# Fitting a nanobody to a bacterial four-helix bundle protein

The helical surface of this bacterial four-helix bundle protein mixes oily and aromatic side chains with acids, bases and amides. A binder must cover the nonpolar groups without stripping water from polar ones that it cannot satisfy. Here the binder is a nanobody. All structures and outcomes are computed rather than measured, with each effect judged by comparing predicted interfaces.

Target sequence: MGNFKDLRVWQDAMELVVDIYQICRTDAFARDYGLRDQLQRSAVSIPSNIAEGDERGTNKESIRFFNIAKGSVAETITQLLIAYRVGYLDEKELHQLEEKAEKIRASLKNLIKARKNTSYR

Starting nanobody: QVQLVESGGGMVQPGGSLRLSCAASGFTLINFASSWVRRAPGKGPEWVSTISAGDGYTSYADSVKGRFTISRDNAKNTLYLQMNSLKPEDTALYYCTALGLTWERGKIYVLDYWGQGTQVTVSS

The predicted pose of the binder on its target:
């Protein structure tokens, strides 16, 4: 199915995941396999659950997966903050990635609200 | 046919400048995090600079900050590295890399493209 790939929020989530994989290649990050793996998994879950929600046949199921994706955004932000606190990211890198993640979270909130408002008929 | 082709390397005296280019074909650079990575003689790969997917946020290794500038021309599908105030320790084989993702059968796979490299030699 190609329709979820046209969603701006899915495209934005994919861009965030690319950027997260890239920062995990830096010398500062590469040796912490535990945090790197956690961050990569939480980030990947964002576009994965957006895709799943868009493929569901009911608004109720779509909203459930969009909420899972939104939770994964919060987890990703938390792990980015941890990476900053332990010195793997500088302030500019953190701000850039956090801003992308917050945009995705806002888009998911609006999408969920829109789906609740149109769920009948 | 995915390809990254670097050019612009050469020999330069300390304090000189070079501009590296990396032409991409078979994919669109704006969708990838694009980087320069260098390998000095007898050493492993060292990350130099990255320009992020989409918005083009740039980042640099401490060793090159203030001297190197990464940029991307989306219309030409080309990545650049402007290198100023070059030092002997900048001598290396410079690789263009592009990191992206693809979605197949419900899984995300990493696309990791590398060029062949262009030699930069800084010596008096």
């Amino acid at each position: 199915m190609g329709n979820f790939k046209d969603l701006r929020v899915w495209q934005d989530a994919m861009e965030l995941v690319v950027d997260i994989y890239q920062i995990c290649r830096t010398d500062a990050f590469a040796r912490d396999y535990g945090l790197r793996d956690q961050l990569q998994r939480s980030a990947v879950s964002i576009p994965s659950n957006i895709a799943e929600g868009d493929e569901r046949g009911t608004n109720k199921e779509s909203i459930r997966f969009f909420n899972i994706a939104k939770g994964s955004v919060a987890e990703t932000i938390t792990q980015l903050l941890i990476a900053y606190r332990v010195g793997y990211l500088d302030e500019k890198e953190l701000h850039q990635l956090e801003e992308k993640a917050e945009k995705i979270r806002a888009s998911l909130k609006n999408l969920i609200k829109a789906r609740k408002n149109t769920s009948y008929r | 046919q995915v390809q990254l082709v670097e050019s612009g390397g050469g020999m330069v005296q300390p304090g000189g400048s070079l501009r590296l280019s990396c032409a991409a074909s078979g994919f669109t650079l704006i969708n990838f995090a694009s980087s320069w990575v260098r390998r000095a003689p007898g050493k492993g790969p060292e990350w130099v600079s990255t320009i992020s997917a989409g918005d083009g946020y740039t980042s640099y290794a401490d060793s090159v900050k203030g001297r190197f500038t990464i940029s991307r021309d989306n219309a030409k599908n080309t990545l650049y590295l402007q290198m100023n105030s070059l030092k002997p320790e900048d001598t290396a084989l410079y690789y263009c890399t592009a990191l992206g993702l693809t979605w197949e059968r419900g899984k995300i796979y990493v696309l990791d493209y590398w060029g062949q490299g262009t030699q930069v030699t800084v010596s008096s």

Each step mutates the incumbent, the best design so far. Numbering runs sequentially along each chain and follows no antibody convention.

## Step 1: A53V and L101K

Is it true that A53V with L101K leaves binding unaffected?

Prediction: No, binding drops sharply. In CDR2, Ala53 rests against the target's Glu15, and its backbone hydrogen-bonds to Asp19 and Lys100. In CDR3, Leu101 covers the target's Met14, Val17 and Val18. The variant cannot be placed reliably. Lysine may bring charge onto an oily patch, or valine may crowd the loop, but their effects cannot be separated. The starting design stays.

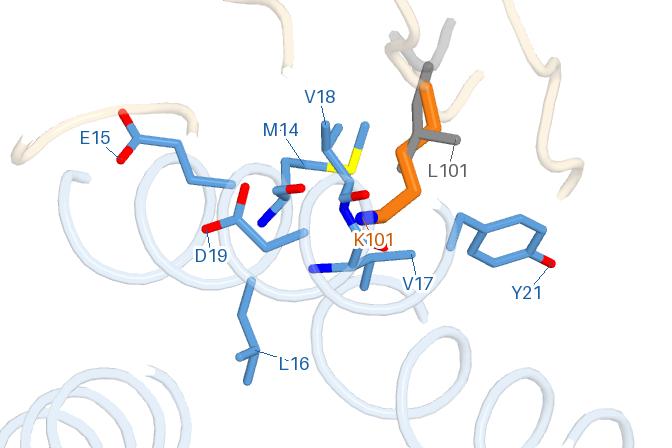
L101K, with the variant laid onto the earlier pose, shows the old side chain in gray, the new in orange, and target residues including Met14, Val17 and Val18 in blue. In every panel, a dashed line is a polar contact in that particular model; the text goes by what most predictions agree on, which may be fewer bonds.

## Step 2: Y57T

How does Y57T fare against the incumbent?

Prediction: It fares worse. Tyr57 in CDR2 lies against the target's Lys92 and Gln96 and hydrogen-bonds to the Lys92 backbone. Threonine is probably too short to cover that surface, though the variant's placement is uncertain. Tyrosine stays.

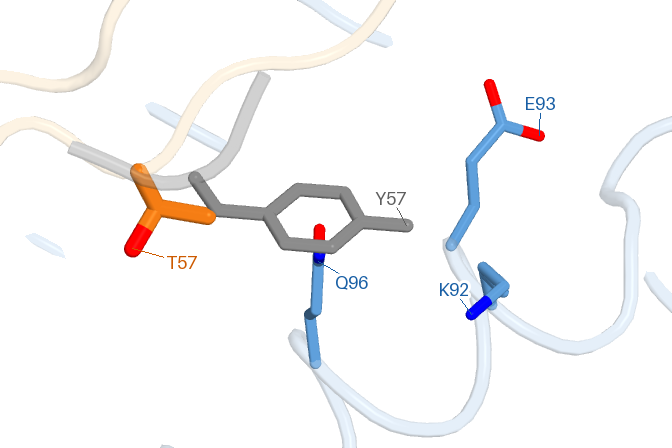
Y57T is shown beside target Lys92, Glu93 and Gln96.

## Step 3: L99K

If L99K goes into the binder, is the complex more or less stable?

Prediction: Much less stable. Leu99 in CDR3 nestles against the target's Tyr21, Gln22 and Arg25. No dependable arrangement emerges with lysine, which plausibly gives up hydrophobic contact while setting a positive charge beside arginine. The mutation is dropped.

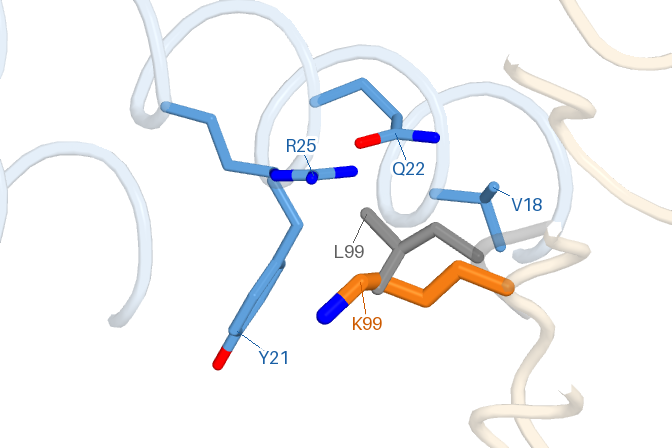
L99K appears among target Val18, Tyr21, Gln22 and Arg25.

## Step 4: Y57Q

Is binding increased, decreased or unchanged by Y57Q?

Prediction: Decreased. Glutamine reaches farther than threonine but also lacks the flat ring that Tyr57 lays against target Lys92 and Gln96. Its own contacts are uncertain, yet the result suggests that a longer polar side chain cannot replace the ring. The incumbent stands.

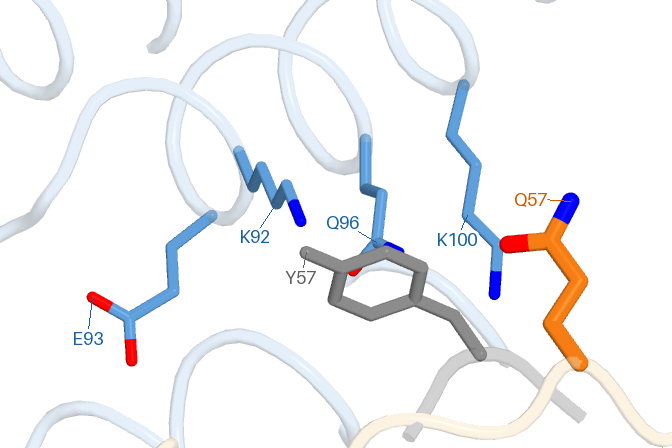
Y57Q is drawn with target Lys92, Glu93, Gln96 and Lys100.

## Step 5: L101V

Would L101V be expected to mature affinity?

Prediction: Yes, it matures affinity. Valine touches the same target residues as leucine: Met14, Val17 and Val18. The contacts alone do not explain the gain, although a shorter hydrophobic side chain may seat CDR3 more comfortably. L101V is carried forward.

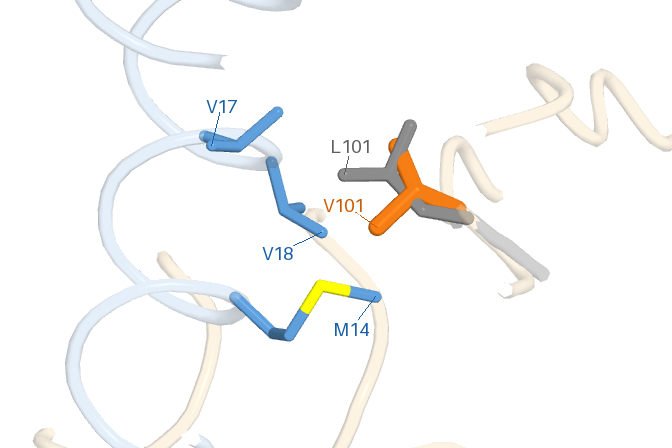
L101V faces target Met14, Val17 and Val18.

## Step 6: A33N

Does A33N leave binding unaffected?

Prediction: No, binding falls steeply. Ala33 in CDR1 sits against the target's Gln22. Asparagine could in principle hydrogen-bond to glutamine, but the variant finds no convincing position on the target. There may be room for little more than a methyl group. Alanine stays.

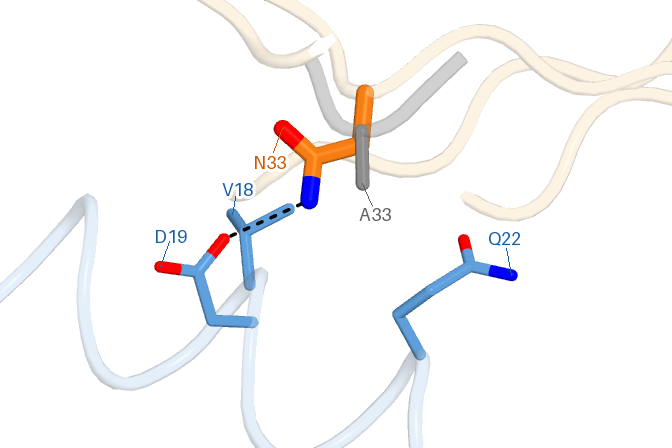
A33N is shown near target Val18, Asp19 and Gln22.

## Step 7: Y57F

How does the Y57F variant compare with the incumbent?

Prediction: It fares better. In the incumbent, Tyr57 touches target Lys92 and Gln96 but no longer makes its hydrogen bond. Phenylalanine keeps those neighbours and adds Glu93, while binder Ile108 regains contact with target Met14. Together with the threonine and glutamine results, this suggests that the ring matters and the hydroxyl is dispensable. Y57F is kept.

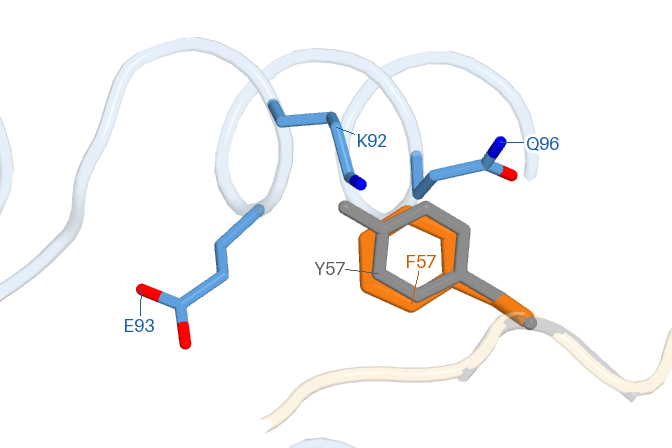
Y57F lies beside target Lys92, Glu93 and Gln96.

## Step 8: D55E and W103Y

With D55E and W103Y, is the complex more or less stable?

Prediction: More stable. Asp55 in CDR2 makes a salt bridge to target Lys100 and a backbone hydrogen bond to Glu15, but sits near the like charges of Glu15 and Asp19. Glu55 only grazes Glu15, apparently shedding both attraction and repulsion.

In CDR3, Tyr103 retains tryptophan's contacts with target Phe4, Trp10, Ser48 and Ala51, and trades Lys5 for Met14, so the smaller ring still seems to suit this largely nonpolar patch. Binder Phe57 loses touch with target Lys92. Both mutations are carried forward, and neither can be credited alone.

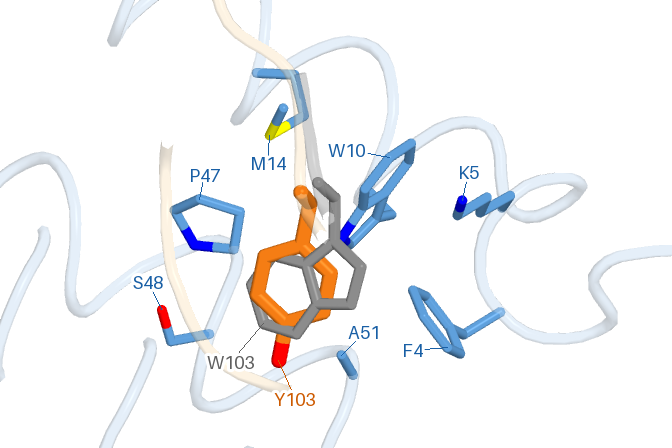
W103Y is surrounded by target residues including Phe4, Trp10, Met14 and Ser48.

## Step 9: A53G

Does A53G increase binding, decrease it or leave it unchanged?

Prediction: It decreases binding greatly. Ala53 now touches target Glu15 and Val18, with backbone hydrogen bonds to Asp19 and Lys100. Glycine keeps only glancing contact. Binder Val101 and Tyr103 also lose target Val17 and Met14 respectively, although framework Trp47 gains target Thr26. The methyl group probably fills space and steadies the bonding backbone. Alanine is retained.

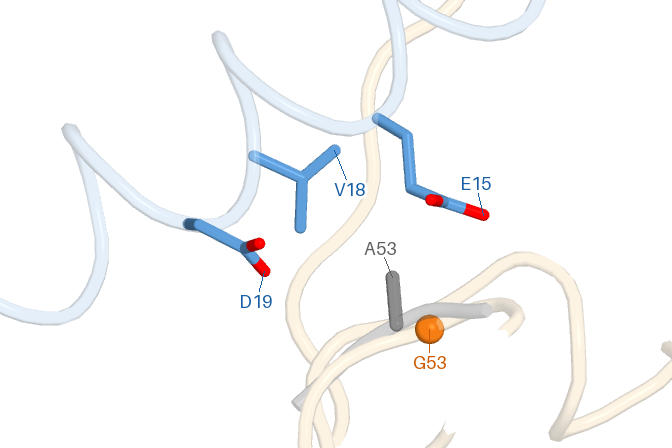
A53G appears with target Glu15, Val18 and Asp19.

## Step 10: F32G

Is F32G predicted to be an affinity-maturing mutation?

Prediction: No, it erodes affinity. Phe32 in CDR1 only brushes target Val18, as does glycine. The losses lie elsewhere: binder Gly54 gives up a backbone hydrogen bond to target Glu15, and Val101 and Tyr103 again part from target Val17 and Met14. The ring may support the neighbouring loops. Phenylalanine stays.

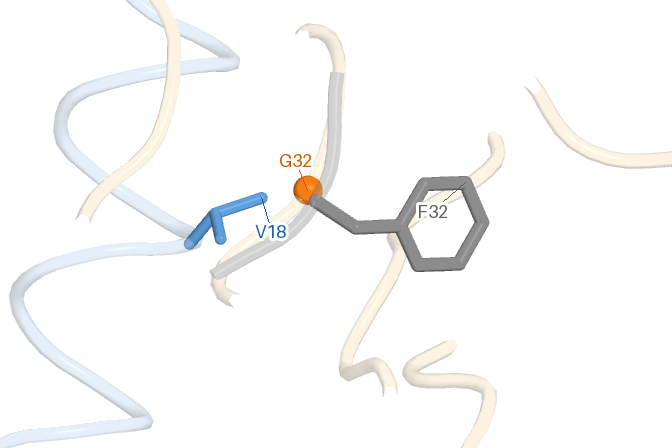
F32G is drawn near target Val18.

## Step 11: S52D

Is it true that S52D makes no difference to binding?

Prediction: No, binding drops a great deal. Ser52 in CDR2 has only marginal contact with target Asp19 and Lys100. Aspartate might pair with the lysine, but crowding and repulsion from Asp19 may dominate. The variant's geometry is too uncertain to confirm this, and the incumbent remains.

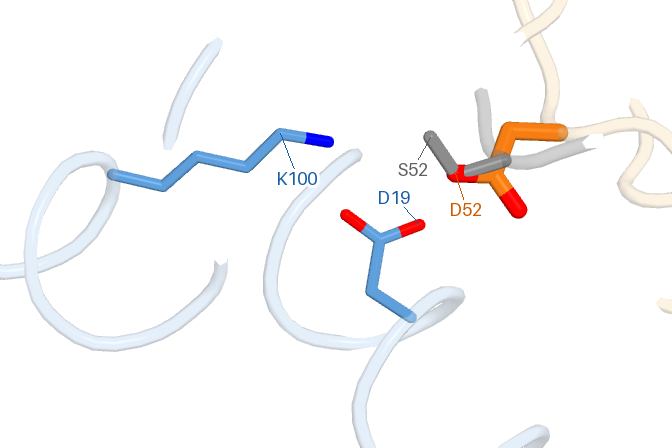
S52D is shown with target Asp19 and Lys100.

## Step 12: N31D

How does N31D fare relative to the incumbent?

Prediction: About equally. Either residue at this CDR1 position merely skims target Val18, so the added charge probably stays in water. Binder Gly54 loses its backbone hydrogen bond to target Glu15 at no evident cost. N31D is not adopted.

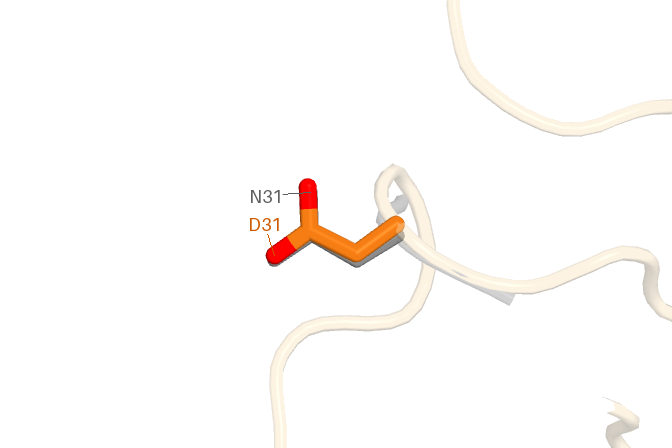
N31D is shown with no target residue close enough to draw.

## Step 13: S52G

Does S52G make the complex more or less stable?

Prediction: More stable. Glycine hardly reaches target Asp19 and loses serine's faint contact with Lys100. Binder Phe57, however, gains contact with target Asp19, Ile23 and Glu93, even as Gly54 loses its bond to target Glu15. Removing the side chain may let CDR2 settle closer, which would also fit the poor result with aspartate. S52G joins the incumbent.

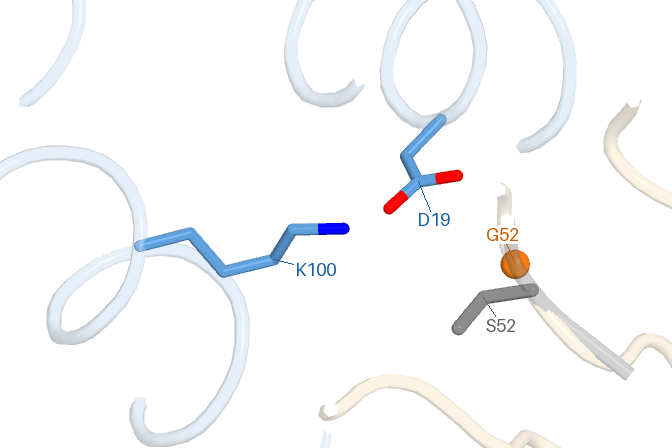
S52G appears beside target Asp19 and Lys100.

## Step 14: T50H

Is binding with T50H increased, decreased or unchanged?

Prediction: Strongly decreased. Threonine and histidine both meet target Gln22 from this CDR2 position. Binder Ala33 gains target Val18, but binder Thr58 loses a backbone hydrogen bond to target Gln96. The bulkier ring may shift this part of the interface. Threonine is kept.

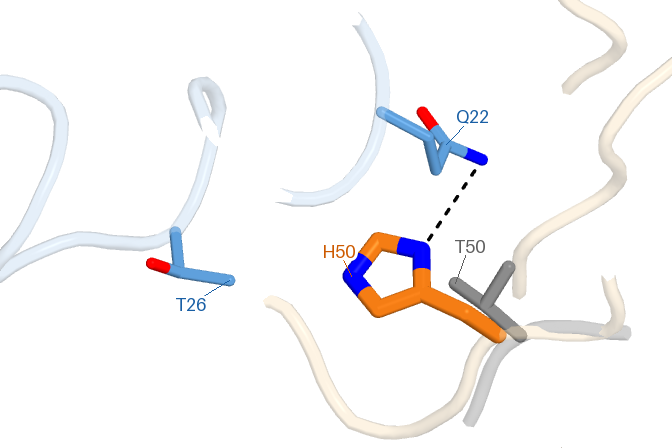
T50H is drawn with target Gln22 and Thr26.

## Step 15: A53N

Would A53N count as maturing the predicted affinity?

Prediction: No, it erodes affinity severely. Asparagine still touches target Glu15 but loses Val18 and the backbone bonds to Asp19 and Lys100. Binder Leu99 and Trp47 pick up target Val18 and Thr26, while Val101 loses target Val17 and framework Glu46 nears the like charge of target Asp27. Since glycine also fares badly, this position seems sized for alanine, which stays.

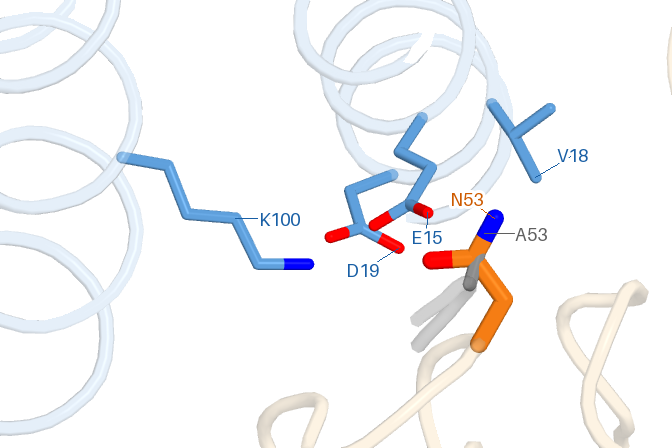
A53N sits among target Glu15, Val18, Asp19 and Lys100.

## Step 16: N31D and G54R

Do N31D and G54R together leave binding unaffected?

Prediction: No, binding falls sharply. Asp31, like asparagine, scarcely meets target Val18. In CDR2, Arg54 turns glycine's faint contact with target Glu15 into a salt bridge. Binder Thr50 gains a hydrogen bond to target Gln22 and Trp47 reaches target Thr26, yet Ala53 and Leu99 lose target Val18 and Gln22 respectively. N31D alone is neutral on an earlier incumbent, so G54R is the likelier cause, perhaps forming its salt bridge at the expense of central packing. Neither is kept.

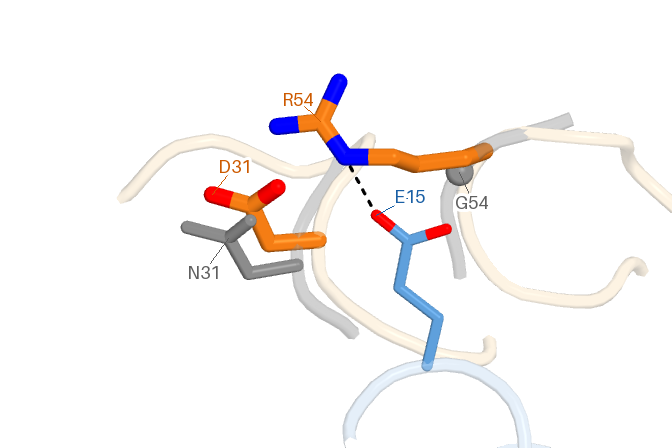
The G54R and N31D variant is shown with target Glu15.

## What this target wants from a binder

The best design carries S52G, D55E, Y57F, L101V and W103Y. It is predicted to bind far better than the starting nanobody, with a confidently modelled interface.

Final sequence: QVQLVESGGGMVQPGGSLRLSCAASGFTLINFASSWVRRAPGKGPEWVSTIGAGEGFTSYADSVKGRFTISRDNAKNTLYLQMNSLKPEDTALYYCTALGVTYERGKIYVLDYWGQGTQVTVSS

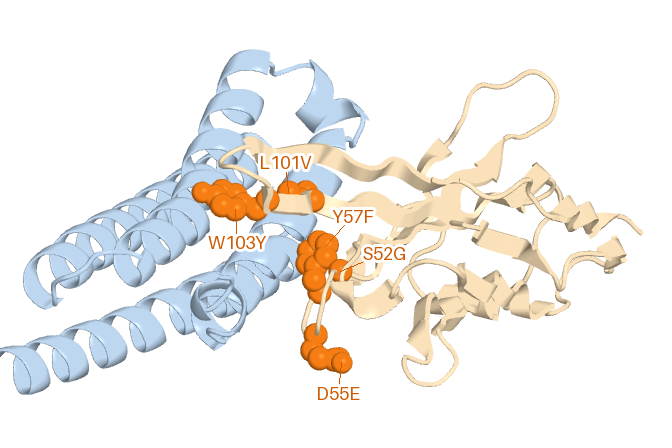
The final complex shows the target in pale blue and the binder in pale orange, with side chains that differ from the start as orange spheres.

In CDR3, the predictions favor hydrophobic and aromatic side chains: Leu99 against target Tyr21, Gln22 and Arg25, compact Val101 against target Val17 and Val18, and a ring at 103 against target Phe4 and Trp10. Binder Ile108 and Val110 add contact with target Val44 and Tyr21. Binder Asp112 and Lys65 form salt bridges with target Arg25 and Asp90, and binder Thr58 and Ser59 hydrogen-bond to target Gln96 and Glu93, though no step tests these supporting positions.

In CDR2, the predictions favor phenylalanine at 57, glycine at 52, and alanine at 53, whose backbone bonds to target Asp19 and Lys100. They also favor keeping the small Ala33 and Thr50 opposite target Gln22, and keeping Phe32 despite its slight direct contact.

They disfavor lysine within the hydrophobic CDR3 contacts, an acid at 52, loss of the ring at 57, and added bulk at 33, 50, 53 and probably 54. In these models, a close fit appears to be worth more than an extra salt bridge.